# An antibody Fv against a TrmB N-terminal domain-containing protein

The target is a transcription regulator TrmB N-terminal domain-containing protein from Natrialbaceae.

Target sequence: MASQSPQGIDVSIPAGLDSAQAKLVYLYVAASGTATPERLCDDLSVKKGTVLSITSTLRDRGHLERTDSGFRLA

Starting Fv, numbered sequentially along each chain: VH: QVQLVQSGSEVKKPGASVTVSCKASGYTFTDRQIHWVRQAPGQGLEWIGWITPRVGMFNYGQKFEDRVSMTRETSISTAYMELRSLRSDDTAVYYCLTTDSPDGYGSAYWGQGTLVTVSS VL: DIQMTQSPSTLSASVGDRVTITCRASQTINNYLAWYQQKPGKAPNILIYKASNLANGVPARFSGGGSGTEFTLTISGLQPDDFATYYCQQHGSLLWTFGQGTKVEIK

Co-folded model of the target and the binder:
Amino acid sequence: MASQSPQGIDVSIPAGLDSAQAKLVYLYVAASGTATPERLCDDLSVKKGTVLSITSTLRDRGHLERTDSGFRLA
Amino acid sequence: QVQLVQSGSEVKKPGASVTVSCKASGYTFTDRQIHWVRQAPGQGLEWIGWITPRVGMFNYGQKFEDRVSMTRETSISTAYMELRSLRSDDTAVYYCLTTDSPDGYGSAYWGQGTLVTVSS
Amino acid sequence: DIQMTQSPSTLSASVGDRVTITCRASQTINNYLAWYQQKPGKAPNILIYKASNLANGVPARFSGGGSGTEFTLTISGLQPDDFATYYCQQHGSLLWTFGQGTKVEIK
Repeated sequence: MASQSPQGIDVSIPAGLDSAQAKLVYLYVAASGTATPERLCDDLSVKKGTVLSITSTLRDRGHLERTDSGFRLA
Repeated sequence: QVQLVQSGSEVKKPGASVTVSCKASGYTFTDRQIHWVRQAPGQGLEWIGWITPRVGMFNYGQKFEDRVSMTRETSISTAYMELRSLRSDDTAVYYCLTTDSPDGYGSAYWGQGTLVTVSS
Repeated sequence: DIQMTQSPSTLSASVGDRVTITCRASQTINNYLAWYQQKPGKAPNILIYKASNLANGVPARFSGGGSGTEFTLTISGLQPDDFATYYCQQHGSLLWTFGQGTKVEIK
């Protein structure tokens, strides 16, 4: 392993994620397992409208899926 | 009461590294971001970055990206900021802080500050 | 990065004066702006959050205004305790940015 994440998680960011905020959202969900829009706002300081836009885009691209408890990696 | 207590002052030579610690109490450590801000003598406030203690993710100011590392140890509610390759213009008081909400609702809570002096 | 520019950099005033400090953002930050007061040797204290809301315990002579890219901090009836340095701070993006500060000095 070339590096260790603080959570012990080995996560690769999908190609084609262009914004820093999209990368943070993806990594957060990967590290936490699941995340609500509220948790993403609070922990990443990303505003609610931006979270909704990013998660919609990530879902459209097949990187996230919505569940009853929030978002998880697809 | 929310309280952030920082490690003591440091004197370093150019090229060294420094780590400042920030121990939190009075709230659930994993619920809030920890931000780091510095202030050189007679100068303004400069944001360094934040860490989200729940998962250990971070975001750094562009000026610091190559030299700073932010970590935390959740079992002792402590955040850490390491600044590497120190130079004389890194002499500053370094603060940690948290807020009641990322949207600014409520209050901000600052550590007491840690003076880091970089001199040859 | 969003740049925050305060004016003036230094302001001389007398007790009882009404003073206004301006903060400009290089792009819209909606109302995601805070104002801080700092006295020598101490950490800053928050005065205003979300551009216009007084933080708990802050005297009513302080008020904040503006949105988008232009913001003001006004002190109506300046008191001896108000001679300090004031900073605006944006959090409309992932990065925080502080203004360079405004020192309010006794005339």

All structures and binding effects described here are computed predictions, not experimental measurements.

## CDR-H2 and the target's Asp43

The first variant is VH Arg54Glu, and its predicted binding is much weaker than that of the starting design, our initial baseline. VH Arg54 forms a salt bridge with target Asp43 and lies against target Arg39, despite their like charges. With glutamate, the complex cannot be modelled reliably. An acid might seem to suit Arg39, but losing the salt bridge and repelling Asp43 probably matter more.

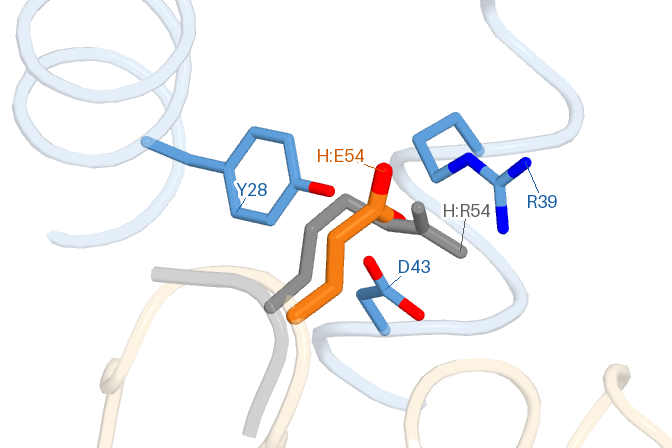
VH Arg54Glu overlaid on the baseline pose near target Tyr28, Arg39 and Asp43, with the old side chain gray, the new one orange and target residues blue. Here and below, any dashes link polar atoms that lie close in one sampled model; only those that persist from model to model count as bonds in the text.

VH Arg54Leu is also a poorer predicted binder, though by less, and its placement is likewise uncertain. Leucine removes the like-charge pairing with target Arg39 but cannot form the salt bridge. Together, the two edits suggest that pairing with Asp43 is worth the nearby repulsion.

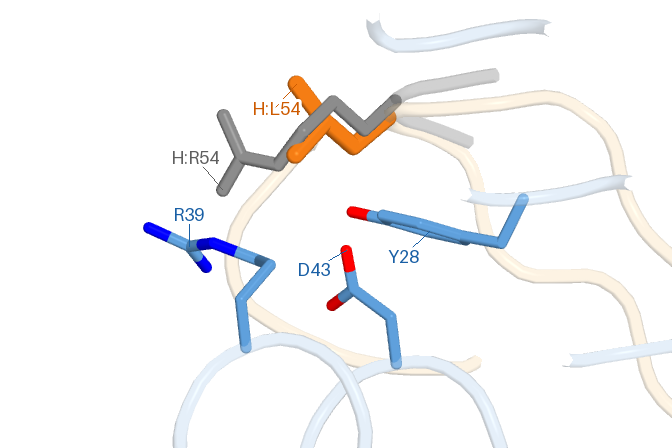
VH Arg54Leu overlaid on the baseline pose, with target Tyr28, Arg39 and Asp43.

With VH Thr52Asp, computed binding goes down sharply. The threonine rests against target Asp43, and no dependable pose emerges for its replacement. A likely cause is repulsion between neighboring carboxylates in a spot that a small, neutral side chain fills comfortably.

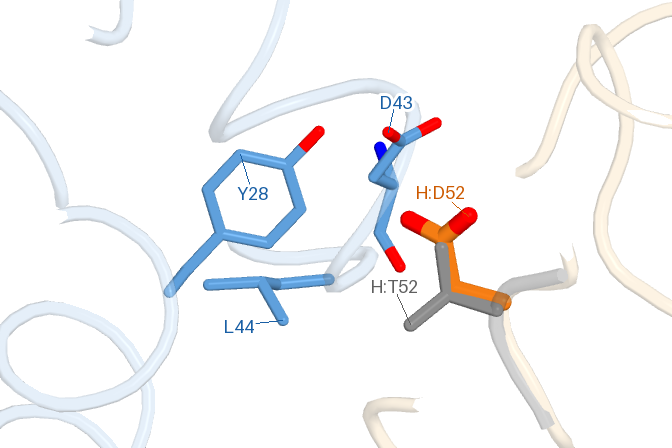
VH Thr52Asp overlaid on the baseline pose, with target Tyr28, Asp43 and Leu44.

## The light-chain loops and CDR-H2

VL Tyr32Arg is computed to be highly unfavorable. This CDR-L1 tyrosine lies against target Lys47, where a ring can support the lysine's long side chain. Arginine takes away the ring and brings positive charges together, which may be why the variant has no well-defined binding mode.

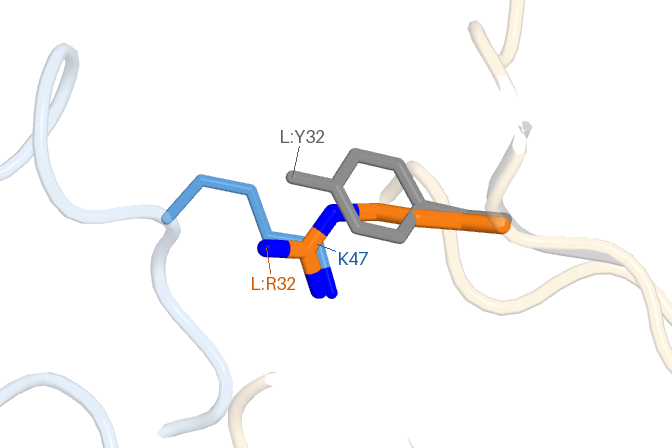
VL Tyr32Arg overlaid on the baseline pose, with target Lys47.

VH Thr52Lys is expected to be a far weaker binder. Lysine could in principle pair with target Asp43, which the threonine touches, yet the model finds no trustworthy arrangement. Since both charges fare badly here, the position probably needs a compact, uncharged residue.

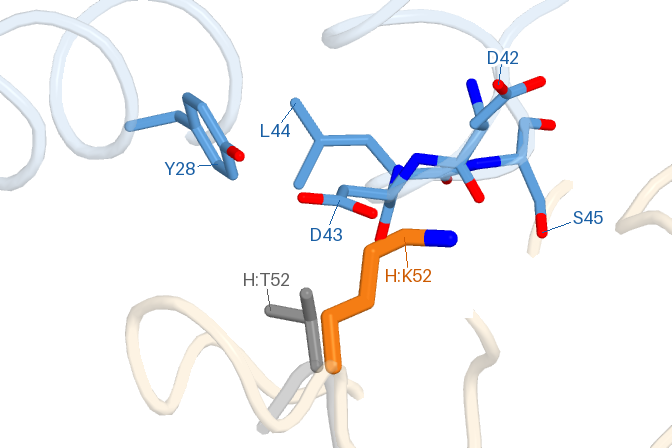
VH Thr52Lys overlaid on the baseline pose, with target Tyr28, Asp42, Asp43, Leu44 and Ser45.

For VH Val55Gln, predicted binding is much weaker. The CDR-H2 valine nestles against target Tyr28, Ala31 and Ser32, a largely nonpolar stretch of helix. Glutamine is longer and more polar, so it plausibly fits this surface badly, although its own contacts cannot be established.

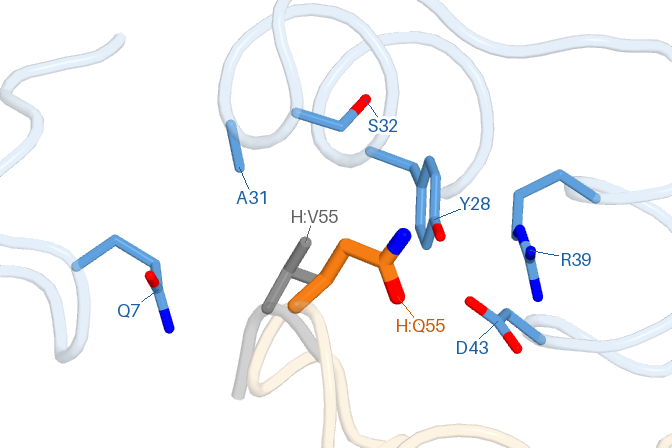
VH Val55Gln overlaid on the baseline pose, with nearby target residues including Tyr28, Ala31 and Ser32.

The combination VH Thr52Ile + VL Ser93Ala + VL Leu94Lys is a far poorer predicted binder, with an unresolved pose. In the baseline, VH Thr52 touches target Asp43, VL Ser93 has no persistent partner, and VL Leu94 in CDR-L3 covers target Ala20, Gln21 and Leu24. Putting a charge on that mostly hydrophobic patch is a reasonable suspect, but the edits cannot be separated.

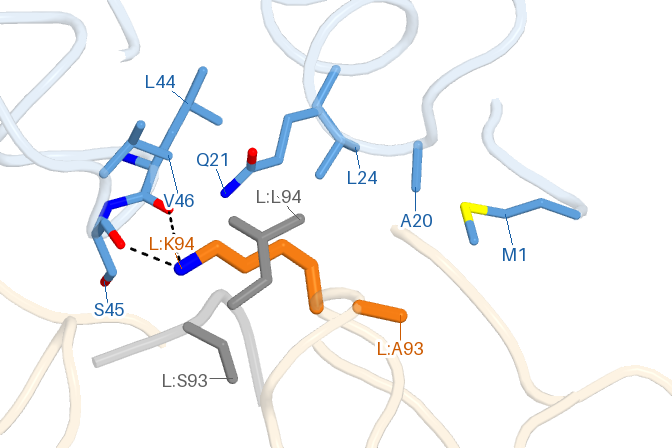
VL Leu94Lys and VL Ser93Ala, with nearby target residues including Ala20, Gln21 and Leu24.

VH Val55Arg sends computed binding steeply down. The valine's fit against target Tyr28, Ala31 and Ser32 again gives way to an uncertain complex. As with glutamine, the inference is that a long, polar side chain is ill suited to this snug site.

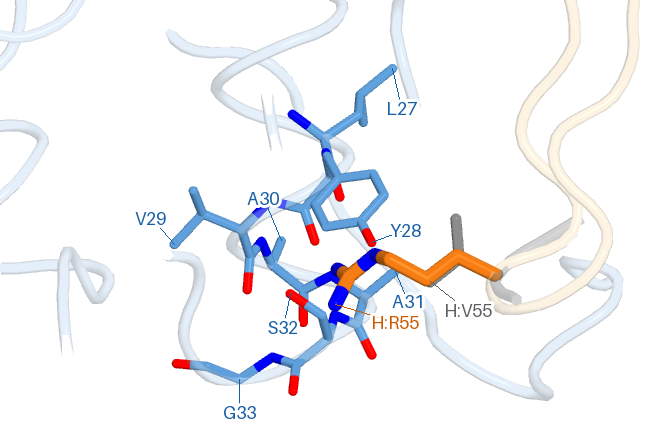
VH Val55Arg overlaid on the baseline pose, with the target stretch from Leu27 to Gly33.

## The target's N-terminal loop and helical surfaces

VH Asn59Trp is a better predicted binder. The asparagine in CDR-H2 has no regular contact with the target, whereas tryptophan reaches target Pro6, Ala20 and Leu24. Its broad ring appears to cover a nonpolar surface between the N-terminal loop and a helix. VH Met57 also picks up target Ile9, and VH Pro102 picks up target Ser45. This variant becomes the baseline.

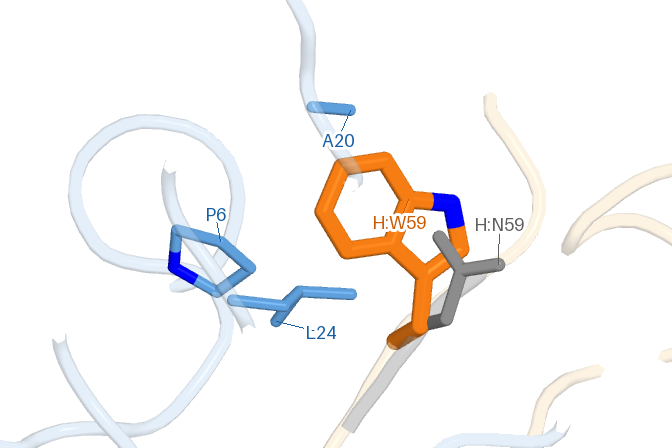
VH Asn59Trp, with target Pro6, Ala20 and Leu24.

For VH Asp31Arg + VH Phe58Asn + VL Tyr32Ser, predicted binding is weaker. In CDR-H1, VH Arg31 forms a salt bridge with target Asp42, where the aspartate only grazed Asp43. VH Asn58 gives up the phenylalanine's contacts with target Pro6 and Gly8, but stays against Gln7 and makes a backbone-to-backbone hydrogen bond with it. VH Glu65 also meets target Gln4.

On the other side, VL Ser32 no longer reaches target Lys47, and the backbone hydrogen bond between VL His91 and that lysine disappears. Releasing Lys47 may outweigh the gains, though no single edit can be blamed. The baseline stays.

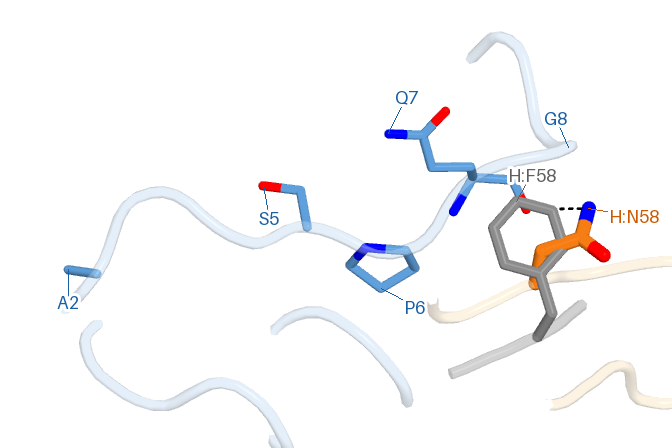
VH Phe58Asn, with target Ala2, Ser5, Pro6, Gln7 and Gly8.

VH Asp31Asn + VH Thr52Ile + VH Asp103Ser is computed to be unfavorable. VH Asn31 still only skims target Asp43. In this baseline, VH Thr52 hydrogen-bonds to the backbone of Asp43; isoleucine still touches that residue and adds target Tyr28, but has no hydroxyl to make the bond. VH Ser103 in CDR-H3 loses the aspartate's faint contact with target Lys47.

The VL His91 bond to Lys47 vanishes again, while VH Phe58 gains a backbone bond to target Gln7. The lost polar contacts could explain the decline, but their shares are unknown.

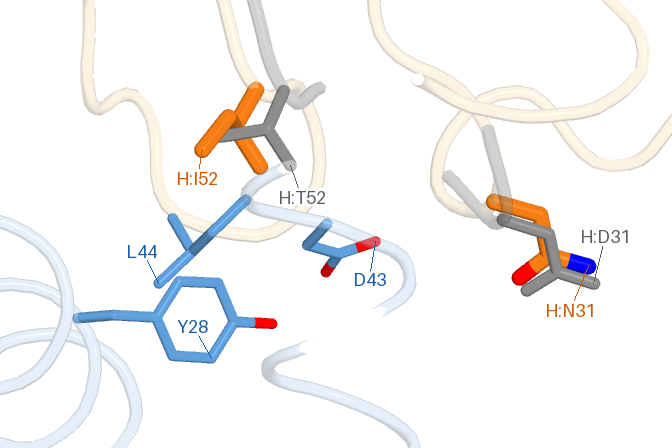
VH Thr52Ile and VH Asp31Asn, with target Tyr28, Asp43 and Leu44.

## CDR-H1, CDR-L3 and the surface around Ser45

VH Gln33Val is expected to be a much weaker binder. This CDR-H1 glutamine lies against target Asp43 and hydrogen-bonds both to its backbone and to target Ser45. Valine has neither the reach nor the polar groups for that role, which probably accounts for the lack of a reliable pose.

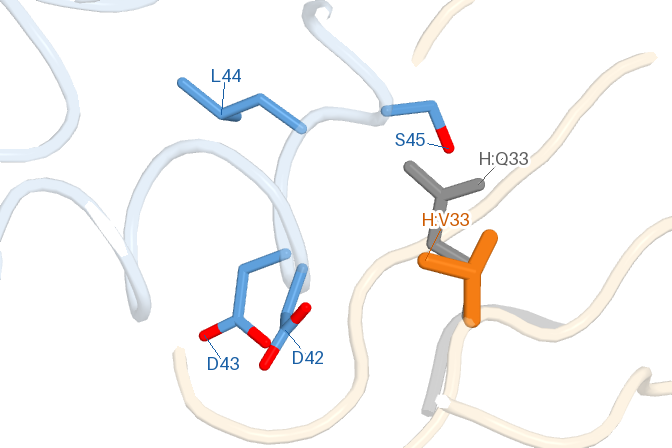
VH Gln33Val overlaid on the baseline pose, with target Asp42, Asp43, Leu44 and Ser45.

With VH Gln33Phe + VH Phe58Val + VL Leu94Tyr, computed binding falls a long way, and the complex is again poorly defined. The edits remove the amide that bonds to target Asp43 and Ser45, the ring beside target Pro6, Gln7 and Gly8, and the leucine on target Ala20, Gln21 and Leu24. Given the valine result, losing VH Gln33 may be enough, so this says little about the other two edits.

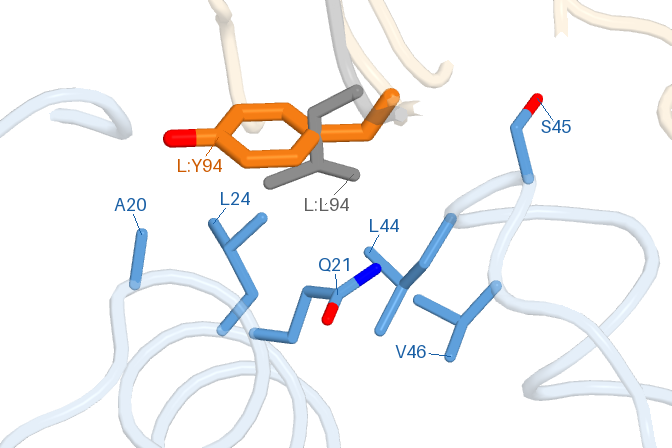
VL Leu94Tyr overlaid on the baseline pose, with nearby target residues including Ala20, Gln21, Leu24 and Ser45.

VL Leu94Phe makes predicted binding stronger. Phenylalanine retains the leucine's contacts with target Ala20, Gln21 and Leu24 and extends to Ser45, which VH Pro102 stops touching. The larger hydrophobic side chain seems to fill the site more completely. The edit joins VH Trp59 in the baseline.

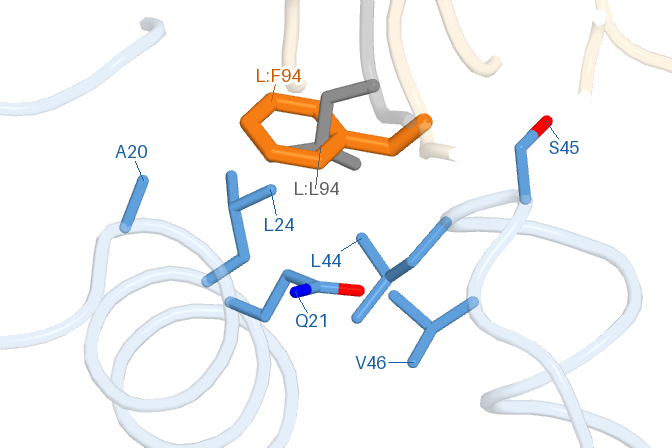
VL Leu94Phe, with target Ala20, Gln21, Leu24, Leu44, Ser45 and Val46.

## Around the target's Gln7, Asp43 and Ser45

VH Phe58Ser + VH Pro102Gln + VL Leu95Ile is a far better predicted binder. VH Ser58 trades the ring's contacts with target Pro6 and Gln7 for a backbone-to-backbone hydrogen bond with Gln7, and framework residue VH Tyr60 settles against Gln7 too. VH Gln102 loses the proline's contact with target Asp42, and VL position 95 has no lasting target contact before or after.

A closer fit to the N-terminal loop may help, but the same backbone bond appears in two poorer predicted binders above. The contacts therefore do not explain the size of the gain, and no one edit can take the credit. All three enter the baseline.

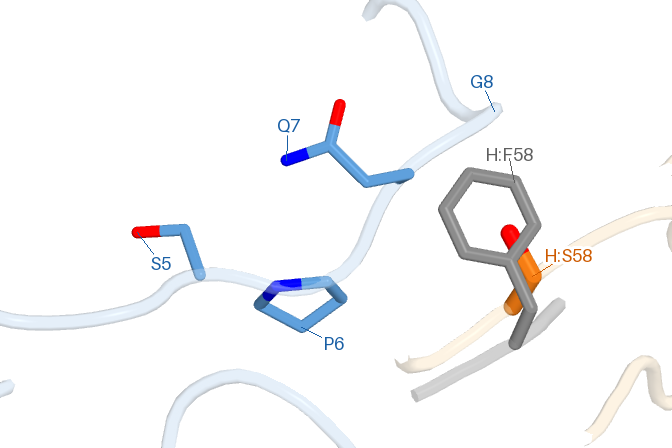
VH Phe58Ser, with target Ser5, Pro6, Gln7 and Gly8.

VH Gln33His is computed to be strongly unfavorable, and the model cannot place the variant with confidence. Histidine can form hydrogen bonds, but its rigid ring presumably cannot reach the target's Asp43 backbone and Ser45 as glutamine does. The position appears to need the right geometry as well as polarity.

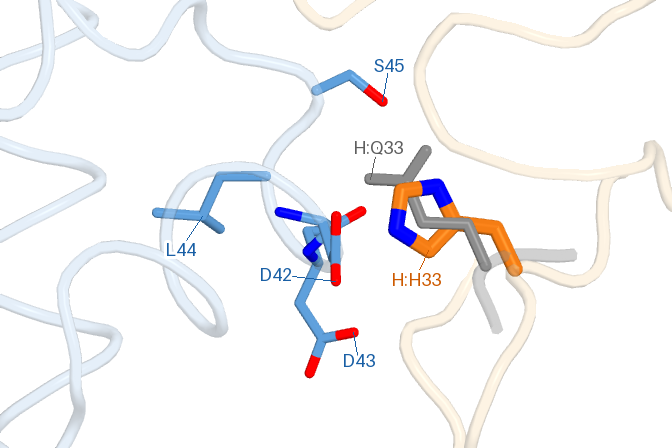
VH Gln33His overlaid on the baseline pose, with target Asp42, Asp43, Leu44 and Ser45.

VH Thr30His leaves predicted binding essentially unchanged. The CDR-H1 threonine only brushes target Asp43, and histidine has no consistent partner. Elsewhere, VH Gln102 gains contact with target Ser45 and VH Gln62 loses target Met1. Position 30 seems peripheral, and the edit is not kept.

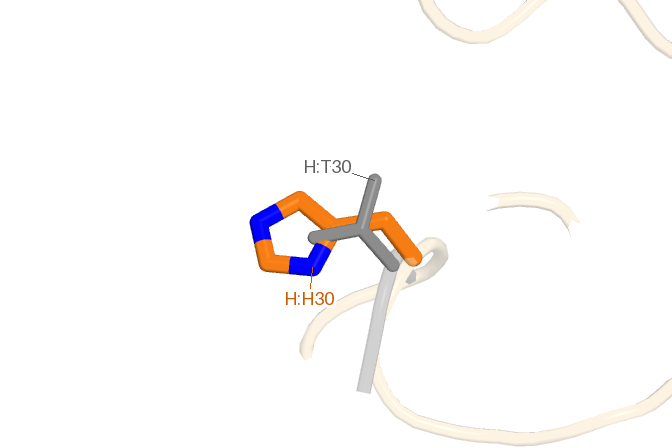
VH Thr30His, with no target residue close enough to be drawn.

With VL Ser93Asn, computed binding stays about level. Serine makes glancing contact with target Ser45 and Lys47, and asparagine with Ser45 alone, while VH Gln62 again loses target Met1. Neither small polar side chain appears to contribute much, and the baseline stands.

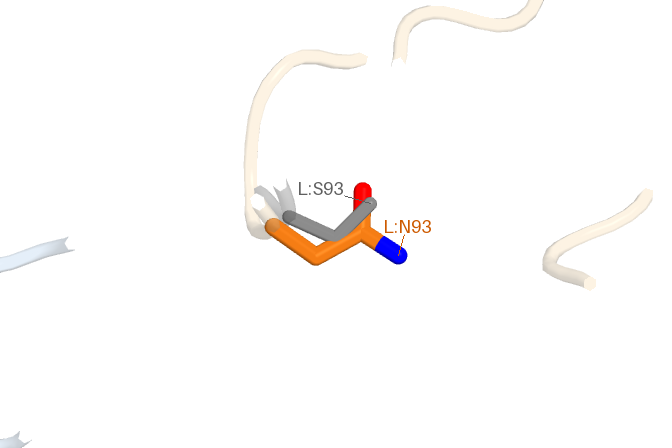
VL Ser93Asn, with no target residue close enough to be drawn.

## What this target wants from a binder

The best design carries VH Phe58Ser + VH Asn59Trp + VH Pro102Gln + VL Leu94Phe + VL Leu95Ile. Its predicted binding is much stronger than that of the starting Fv, and its interface is modelled with confidence.

Final sequence: VH: QVQLVQSGSEVKKPGASVTVSCKASGYTFTDRQIHWVRQAPGQGLEWIGWITPRVGMSWYGQKFEDRVSMTRETSISTAYMELRSLRSDDTAVYYCLTTDSQDGYGSAYWGQGTLVTVSS VL: DIQMTQSPSTLSASVGDRVTITCRASQTINNYLAWYQQKPGKAPNILIYKASNLANGVPARFSGGGSGTEFTLTISGLQPDDFATYYCQQHGSFIWTFGQGTKVEIK

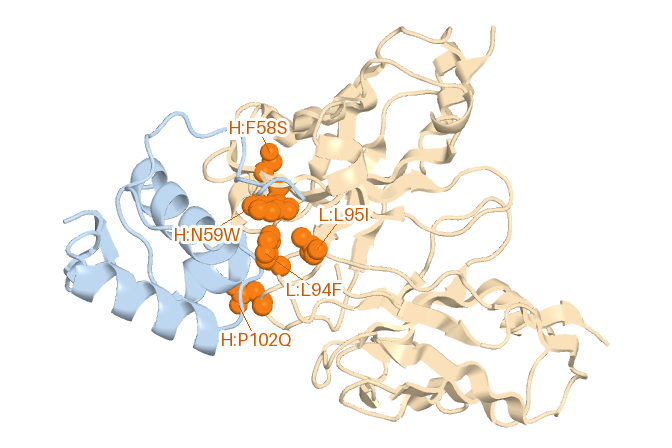
The whole final complex, with the target pale blue, the binder pale orange and side chains that differ from the start shown as orange spheres.

The predictions favor broad hydrophobic coverage around target Ala20 and Leu24, where tryptophan at VH 59 and phenylalanine at VL 94 each help as single edits. VH Trp50 and VH Met57 also touch Leu24, though neither is varied. Beside target Tyr28, Ala31 and Ser32, the compact, nonpolar VH Val55 is preferred.

Around target Asp43 and Ser45, the predictions favor precise polar partners: glutamine at VH 33, the small hydroxyl-bearing threonine at VH 52, and a salt-bridging arginine at VH 54. Target Lys47 appears best served by the ring of VL Tyr32 and the backbone bond from VL His91. Along the target's N-terminal loop, VH Ser58 and framework residues VH Tyr60 and Glu65 engage Gln7 and Gln4, although serine's benefit is seen only together with VH Gln102 and VL Ile95.

The predictions argue against either charge at VH 52, an acid or leucine at VH 54, long polar side chains at VH 55, a positive charge at VL 32, and any of the tested replacements for VH Gln33.